The chemical problem at this site is how to cover a partly greasy surface while accommodating the polar groups around it. The target is a DUF3219 domain-containing protein from Bacillales. The site includes a helix that displays aliphatic and aromatic side chains along with a lysine, and the neighbouring strands and loops add backbone hydrogen-bonding groups and acidic residues. The binder is a nanobody (VHH). All structures here are models, and every effect on binding is a computational judgement of the modelled interface, with nothing measured.

Target sequence: MALQISTSVEVYGTQLMFVNSYHQIDLINGNKEGLSMTVSVYDNHLKGNLIEQRSYSFVPSVAIDALNFIAQGYIYLKAQPEYAGAVDIIEEGITA

Starting nanobody: QVQLQESGGGLVAAGGSLRLSCAASGNTDRIIFTGWYRQAPGKERELVASIFSSGGTNYADSVKGRFTISRDNAKNTVYLAMASLKPEDTAVYYCAALESPYYRSGYLRSPRDYYWGQGTQVTVSS

This is the structural model for those sequences.
């Protein structure tokens, strides 16, 4: 699972645009009181180059019927302003 | 289809309180996440508070300890209780809801976009 969205990165005052960058939760850790996640931003779905890493934190649901923490992480990411309009990506070999 | 209707906005003096309501109608059984957003004139929309339908609440640092998000499952309504209001809280407040893109197992079922309400104005006078 990942999110696809175009990303700009500033280098010495200049914006560099990465069309359809690939955003993946590579690490999630914590407990029922809070999760920390590391989001790796790759240049595209082939993951040839790591552009940056971002950190987010959220309080998960731990109800018996809650989604797993990775799924909750992507839901929370999509709520962030920088992820407005991001598209859910189905991993290779997994169809919706 | 899901429709969202905000209510409860208005004019209030600094230090006052308001409670916003986001009522969902239509096919609401798959909604798993609701967020309250606000947008002040000339500023970008920001996420203020959010709630998973199964619990788990999150807040922007600027409102922690003053705002409380809650859900009434029987009414399909999400509330934002706002206390100790400041002039800086003046904005149009929007609710947005997401249907789950995942199976209960956590595998992606299909991509989903947020549904948005029309907004309700909150004005805090000094």
């Amino acid at each position: 699972m990942a999110l696809q969205i175009s990303t700009s990165v500033e280098v010495y005052g200049t914006q560099l645009m990465f069309v359809n960058s690939y955003h993946q939760i590579d690490l999630i850790n914590g407990n029922k009181e809070g999760l920390s996640m590391t989001v790796s931003v790759y240049d595209n779905h082939l993951k040839g180059n790591l552009i940056e890493q971002r950190s987010y934190s959220f309080v998960p649901s731990v109800a018996i019927d809650a989604l797993n923490f990775i799924a909750q992480g992507y839901i929370y990411l999509k709520a962030q302003p920088e992820y407005a309009g991001a598209v859910d990506i189905i991993e290779e070999g997994i169809t919706a | 289809q899901v429709q969202l209707q905000e209510s409860g906005g208005g004019l209030v003096a600094a230090g006052g309180s308001l409670r916003l309501s986001c009522a969902a109608s239509g096919n609401t059984d798959r909604i798993i996440f609701t967020g309250w957003y606000r947008q002040a004139p000339g500023k970008e929309r920001e996420l203020v508070a959010s709630i998973f339908s199964s619990g788990g609440t999150n807040y922007a640092d600027s409102v922690k300890g003053r705002f409380t998000i809650s859900r009434d499952n029987a009414k399909n309504t999400v509330y934002l209780a706002m206390a100790s209001l400041k002039p800086e809280d003046t904005a149009v407040y929007y609710c947005a809801a997401l249907e789950s893109p995942y199976y209960r197992s956590g595998y992606l079922r299909s991509p989903r976009d947020y549904y948005w309400g029309q907004g309700t104005q909150v004005t805090v006078s000094s």

Residues are numbered sequentially along each chain, without an antibody numbering scheme. In the starting model, binder residues I32, F33, F52, L98 and Y102 gather around I75 on the target helix. The nanobody framework meets target A79, CDR2 lies along the target stretch from F58 to S61, and CDR3 reaches target K78, D88 and I90. Each round makes one change to the working design, meaning the best design so far, and is compared with it.

Round 1 changes F to V at position 33, in CDR1, where the phenylalanine rests against I75, Y76 and A79 of the target helix. Predicted affinity falls sharply, and the starting sequence remains the working design. The variant has no reliably placed binding pose, so no contacts can be assigned to the valine. Valine is hydrophobic too, but it is short and branches close to the backbone, and it probably cannot fill the space that the ring covers.

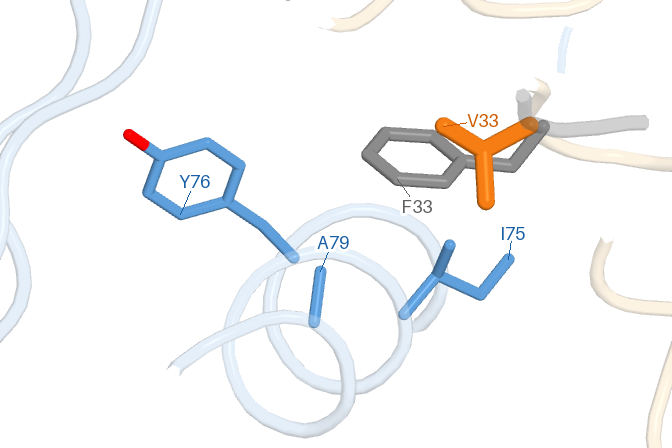
F to V at position 33, overlaid on the earlier pose, with the old side chain in gray, the new one in orange and target residues I75, Y76 and A79 in blue. Dashes in these pictures mark polar contacts in a single prediction; the text counts only contacts that most of the models share.

Round 2 changes S to G at position 54, in CDR2. The serine hydrogen-bonds to target S61 through both its backbone and its side chain. Predicted affinity rises, and G54 becomes part of the working design. The backbone hydrogen bond to S61 survives, while the side-chain bond goes with the hydroxyl. The contacts alone do not explain the gain. One possibility is that glycine, which tolerates backbone angles that other residues resist, lets the loop settle more comfortably against the target.

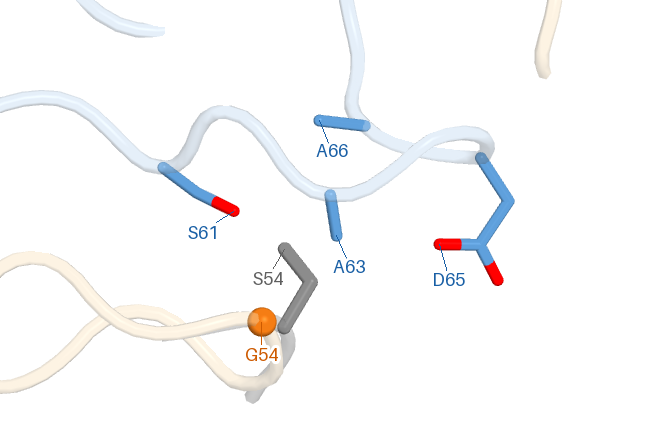
S to G at position 54, shown with target residues S61, A63, D65 and A66.

Round 3 again changes F to V at position 33, now with G54 present. In this background the phenylalanine contacts target I75 and A79. The result is a large predicted loss, and F33 stays. Once more the model cannot place the binder with confidence. Seeing this in both backgrounds strengthens the inference that the position needs more nonpolar surface than valine offers.

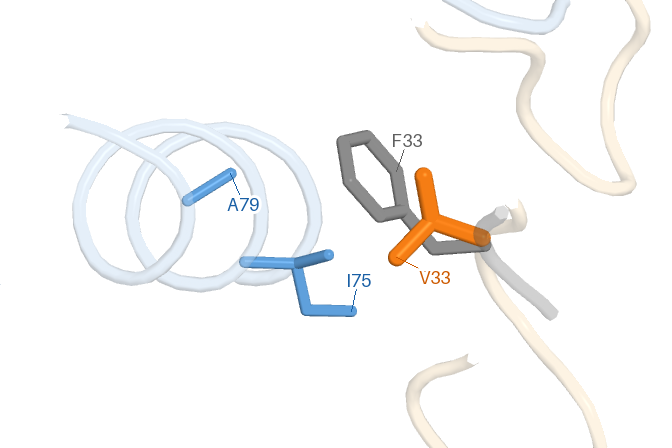
F to V at position 33, superimposed on the earlier pose beside target I75 and A79.

Round 4 changes Y to W at position 102, in CDR3, where the tyrosine lies against target M1, L67 and A71. The change is expected to reduce affinity and is not kept. The tryptophan makes no consistent contact with the target. A larger ring system offers more surface to bury only if it fits, and the fused indole may be the wrong shape for the patch that tyrosine occupies.

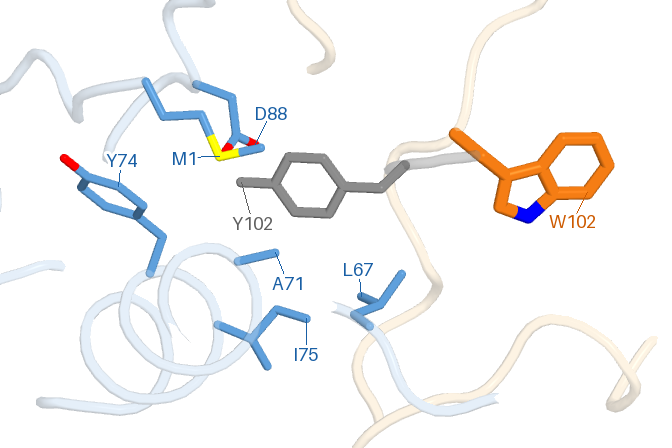
Y to W at position 102, with target M1, L67, A71, Y74, I75 and D88.

Round 5 changes F to S at position 52, in CDR2. The phenylalanine sits among target F58, S61, Q72 and I75, spanning the strand, loop and helix. Predicted affinity falls steeply, so the working design keeps F52. The variant adopts a different pose, in which the serine hydrogen-bonds to the backbone of target M17 and touches F18. These contacts lie outside the original site. A small polar side chain probably leaves too much empty space between the target's strand and helix to support the earlier arrangement.

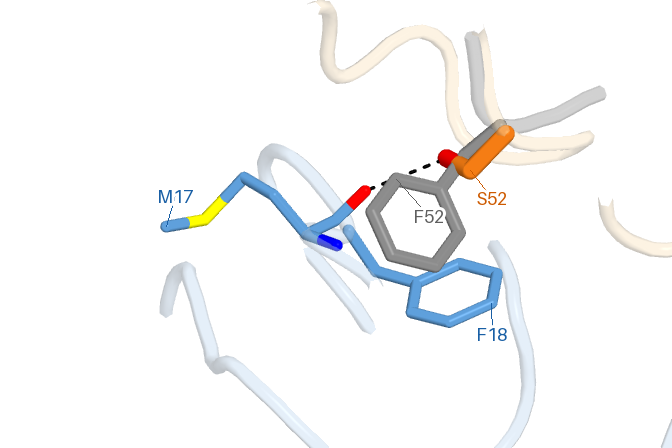
F to S at position 52 near target M17 and F18, with the earlier binder overlaid on the variant's pose.

Round 6 changes L to F at position 98, in CDR3, where the leucine touches target I75. This brings a predicted gain, and F98 is carried forward alongside G54. The new ring lies against target A79, while binder F52 loses its contact with I75. Alanine's small side chain leaves room for a broad, flat neighbour, so the phenylalanine may cover this part of the helix better than leucine does.

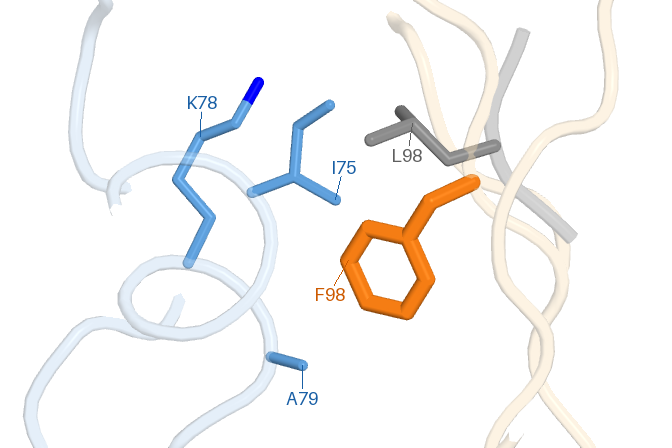
L to F at position 98, beside target I75, K78 and A79.

Round 7 changes F to D at position 98, replacing the ring that contacts target A79. The change is expected to reduce affinity greatly, and F98 is retained. No dependable pose emerges for the variant. Aspartate removes most of the nonpolar surface and brings a charge that is costly to take out of water, and the nearby target K78 apparently does not compensate. Taken together, leucine, phenylalanine and aspartate suggest that this position prefers a large hydrophobic group.

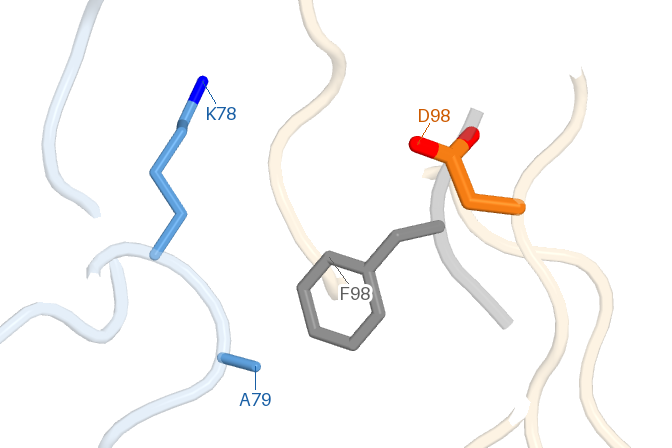
F to D at position 98, with target K78 and A79.

Round 8 changes F to W at position 33, where the phenylalanine currently meets target I75, Y76 and A79. Predicted affinity falls, and the working design stands. Tryptophan keeps I75 and A79 but loses Y76. Elsewhere, binder F52 regains I75, and binder D113 loses both its salt bridge to target K78 and its unfavourable closeness to target D88. The extra bulk seems to disturb the surrounding fit. With valine apparently too small and tryptophan too large, phenylalanine is the best match of the three.

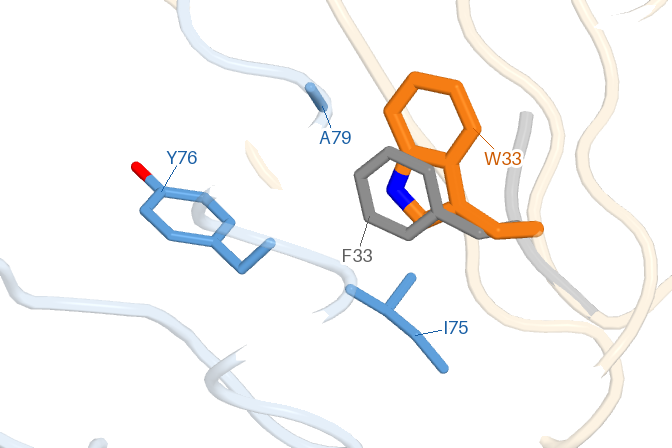
F to W at position 33, against target I75, Y76 and A79.

Round 9 changes P to R at position 101, in CDR3. In the working design this proline contacts target I75 and D88. The predicted loss is large, and the change is dropped. The pose shifts, and the arginine finds no lasting partner on the target, even though the acidic D88 might seem a natural one. Binder G54 also loses its hydrogen bond to S61, F98 leaves A79, and Y102 leaves L67. Proline restricts the backbone, so it may be holding CDR3 in a shape on which other contacts depend.

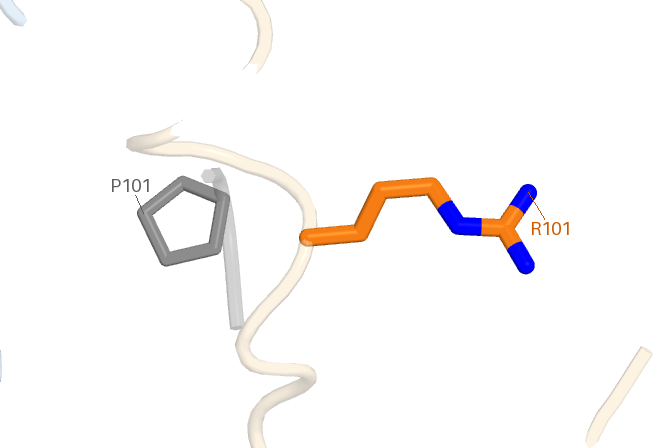
P to R at position 101, with the earlier binder overlaid on the variant's pose and no target residue close enough to draw.

Round 10 changes P to D at position 101, putting the opposite charge in place of the proline that touches target I75 and D88. Predicted affinity again falls heavily, and P101 stays. The binder shifts, with the aspartate making no stable target contact. Binder F98 loses A79, and Y102 loses M1 and L67. Repulsion from target D88 could contribute, but it cannot account for the similar result with arginine. The likelier shared cause is the exchange of a compact, rigid, nonpolar ring for a flexible charged residue.

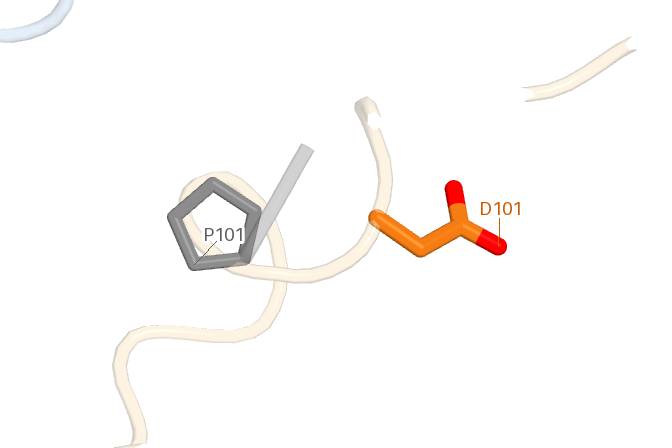
P to D at position 101, showing the earlier binder on the variant's pose, with no target residue near enough to include.

Round 11 changes S to I at position 100, a CDR3 residue that only grazes target L67. Predicted affinity is essentially unchanged, and the working design keeps the serine. The isoleucine makes no persistent contact of its own. Binder Y103 picks up target I90, while Y102 loses M1, L67 and A71. The new contact may offset the lost ones, which suggests that this part of the loop has more than one workable arrangement.

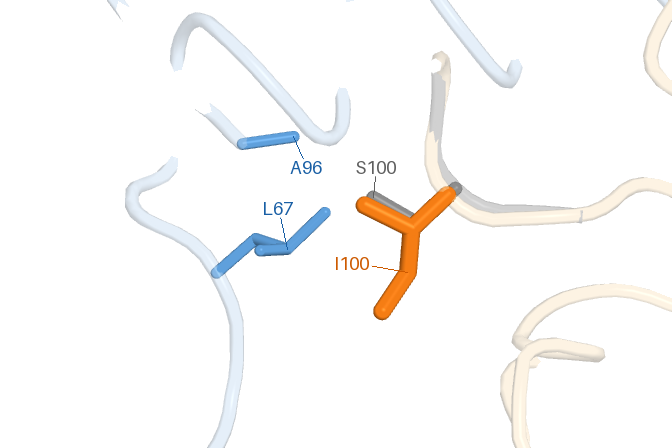
S to I at position 100, with target L67 and A96.

Round 12 changes T to A at position 57, in CDR2, where the threonine makes only slight contact with target V59. Predicted affinity holds level, so the change is not adopted. Alanine brushes V59 in much the same way. The threonine's hydroxyl and methyl groups therefore seem to contribute little to the interface.

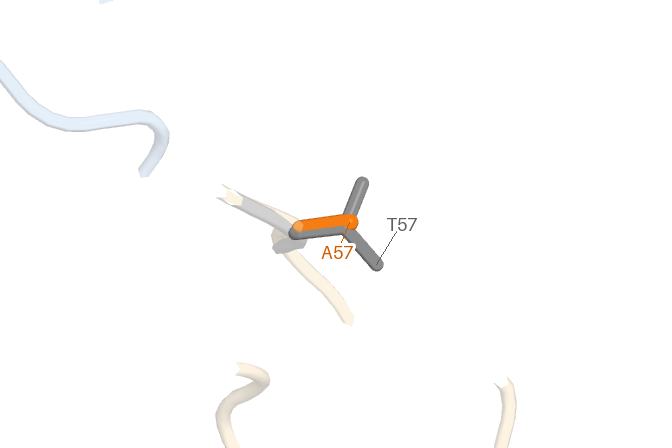
T to A at position 57, with no target residue close enough to be drawn.

Round 13 changes L to I at position 108, in CDR3. In the working design, the leucine is only marginally in contact with target I90. There is no clear predicted gain or loss, and L108 remains. Isoleucine sits against target D88 and I90, but binder D113 loses its salt bridge with target K78. Closer packing in one place may be cancelled by the loss of the ion pair in another.

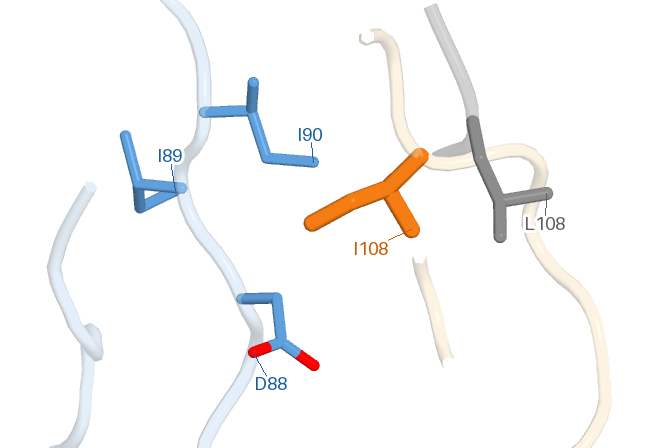
L to I at position 108, next to target D88, I89 and I90.

Round 14 changes Y to H at position 107, a CDR3 residue with no regular contact with the target. The change is expected to leave affinity about the same and is not carried forward. Histidine does not engage the target either. A side chain outside the contact surface can plausibly become smaller and more polar at little cost.

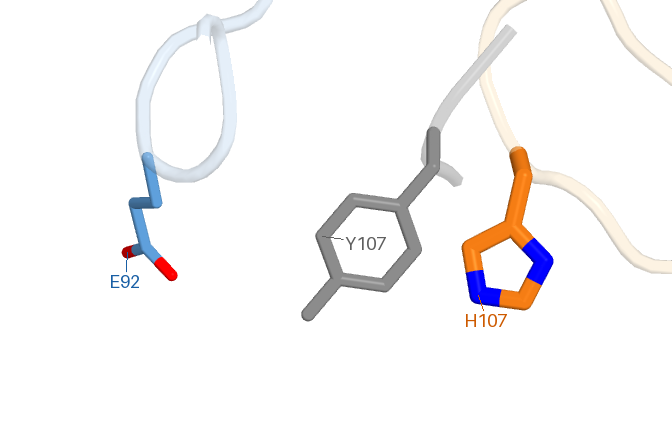
Y to H at position 107, shown with target E92.

Round 15 changes S to K at position 110, also in CDR3, where the serine has no consistent target partner. The predicted effect is neutral, and the working design is unchanged. The lysine likewise forms no lasting contact. Although the target carries acidic residues, an added positive charge probably does little unless it is held close to one of them.

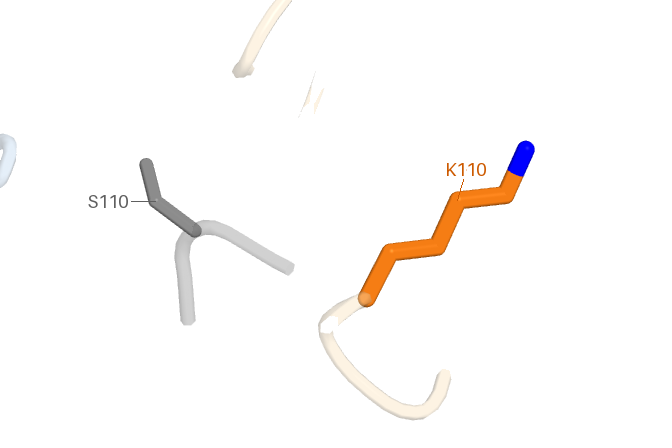
S to K at position 110, with the earlier binder overlaid on the variant's pose and no target residue within drawing range.

Round 16 changes G to I at position 56, in CDR2, where the glycine lightly touches target V59 and P60. Predicted affinity falls a long way, and G56 is kept. The isoleucine presses against target V59, P60 and S61, and binder Y37 gains a packing contact with A79. However, G54 loses its backbone hydrogen bond to S61, and D113 loses its salt bridge to K78 along with its closeness to D88. A bulky branched residue probably crowds or strains this part of CDR2, at a cost that the added contacts cannot repay.

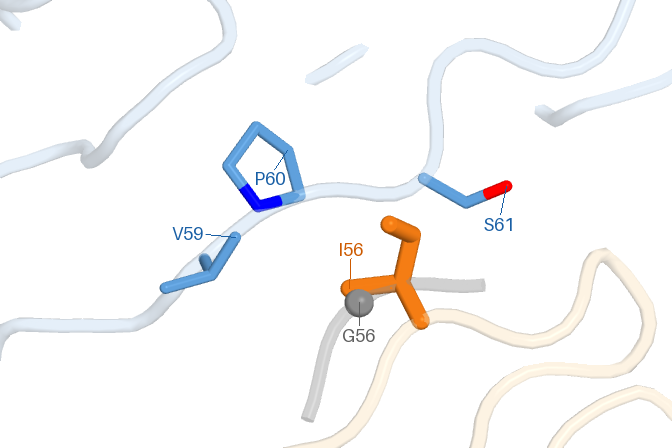
G to I at position 56, with target V59, P60 and S61.

The best design overall combines S to G at position 54 with L to F at position 98. It shows a large predicted gain in affinity over the starting nanobody, and its modelled interface carries moderate confidence.

Final nanobody: QVQLQESGGGLVAAGGSLRLSCAASGNTDRIIFTGWYRQAPGKERELVASIFSGGGTNYADSVKGRFTISRDNAKNTVYLAMASLKPEDTAVYYCAAFESPYYRSGYLRSPRDYYWGQGTQVTVSS

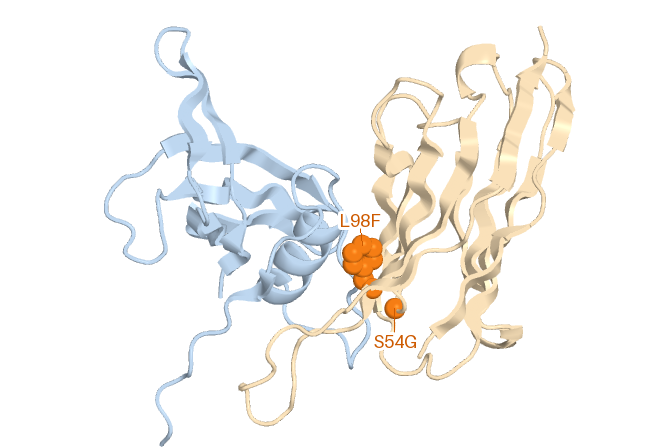
The final complex, with the target in pale blue, the binder in pale orange and the side chains that differ from the start as orange spheres.

For this target, the predictions favor a binder that covers the helix around I75, Y76 and A79 with closely fitted nonpolar side chains. Among the residues tried, phenylalanine is preferred at binder positions 33 and 98, and also at 52, where it reaches target F58, P60, S61 and Q72. CDR3 does best with proline at 101, against target I75 and D88, and with tyrosine at 102, against M1, L67, A71 and I90. In CDR2, the models favor glycine at 54 and 56, which leaves the loop unencumbered and preserves its backbone hydrogen bond to target S61.

Other binder residues support the modelled interface, although their importance is untested. I32 and L47 add nonpolar contacts with the helix, and Y37 and N58 hydrogen-bond to the backbone of target A79 and V59, respectively. D113 pairs with target K78, despite lying near the like charge of D88. Positions 57, 100, 107, 108 and 110 each accept the substitution tried without a predicted benefit.

The predictions argue against shrinking the rings at 33 or 52, enlarging those at 33 or 102 to tryptophan, placing aspartate at 98 or either charge at 101, and adding bulk at 56. They favor side chains that match the available space and keep the neighbouring contacts in place.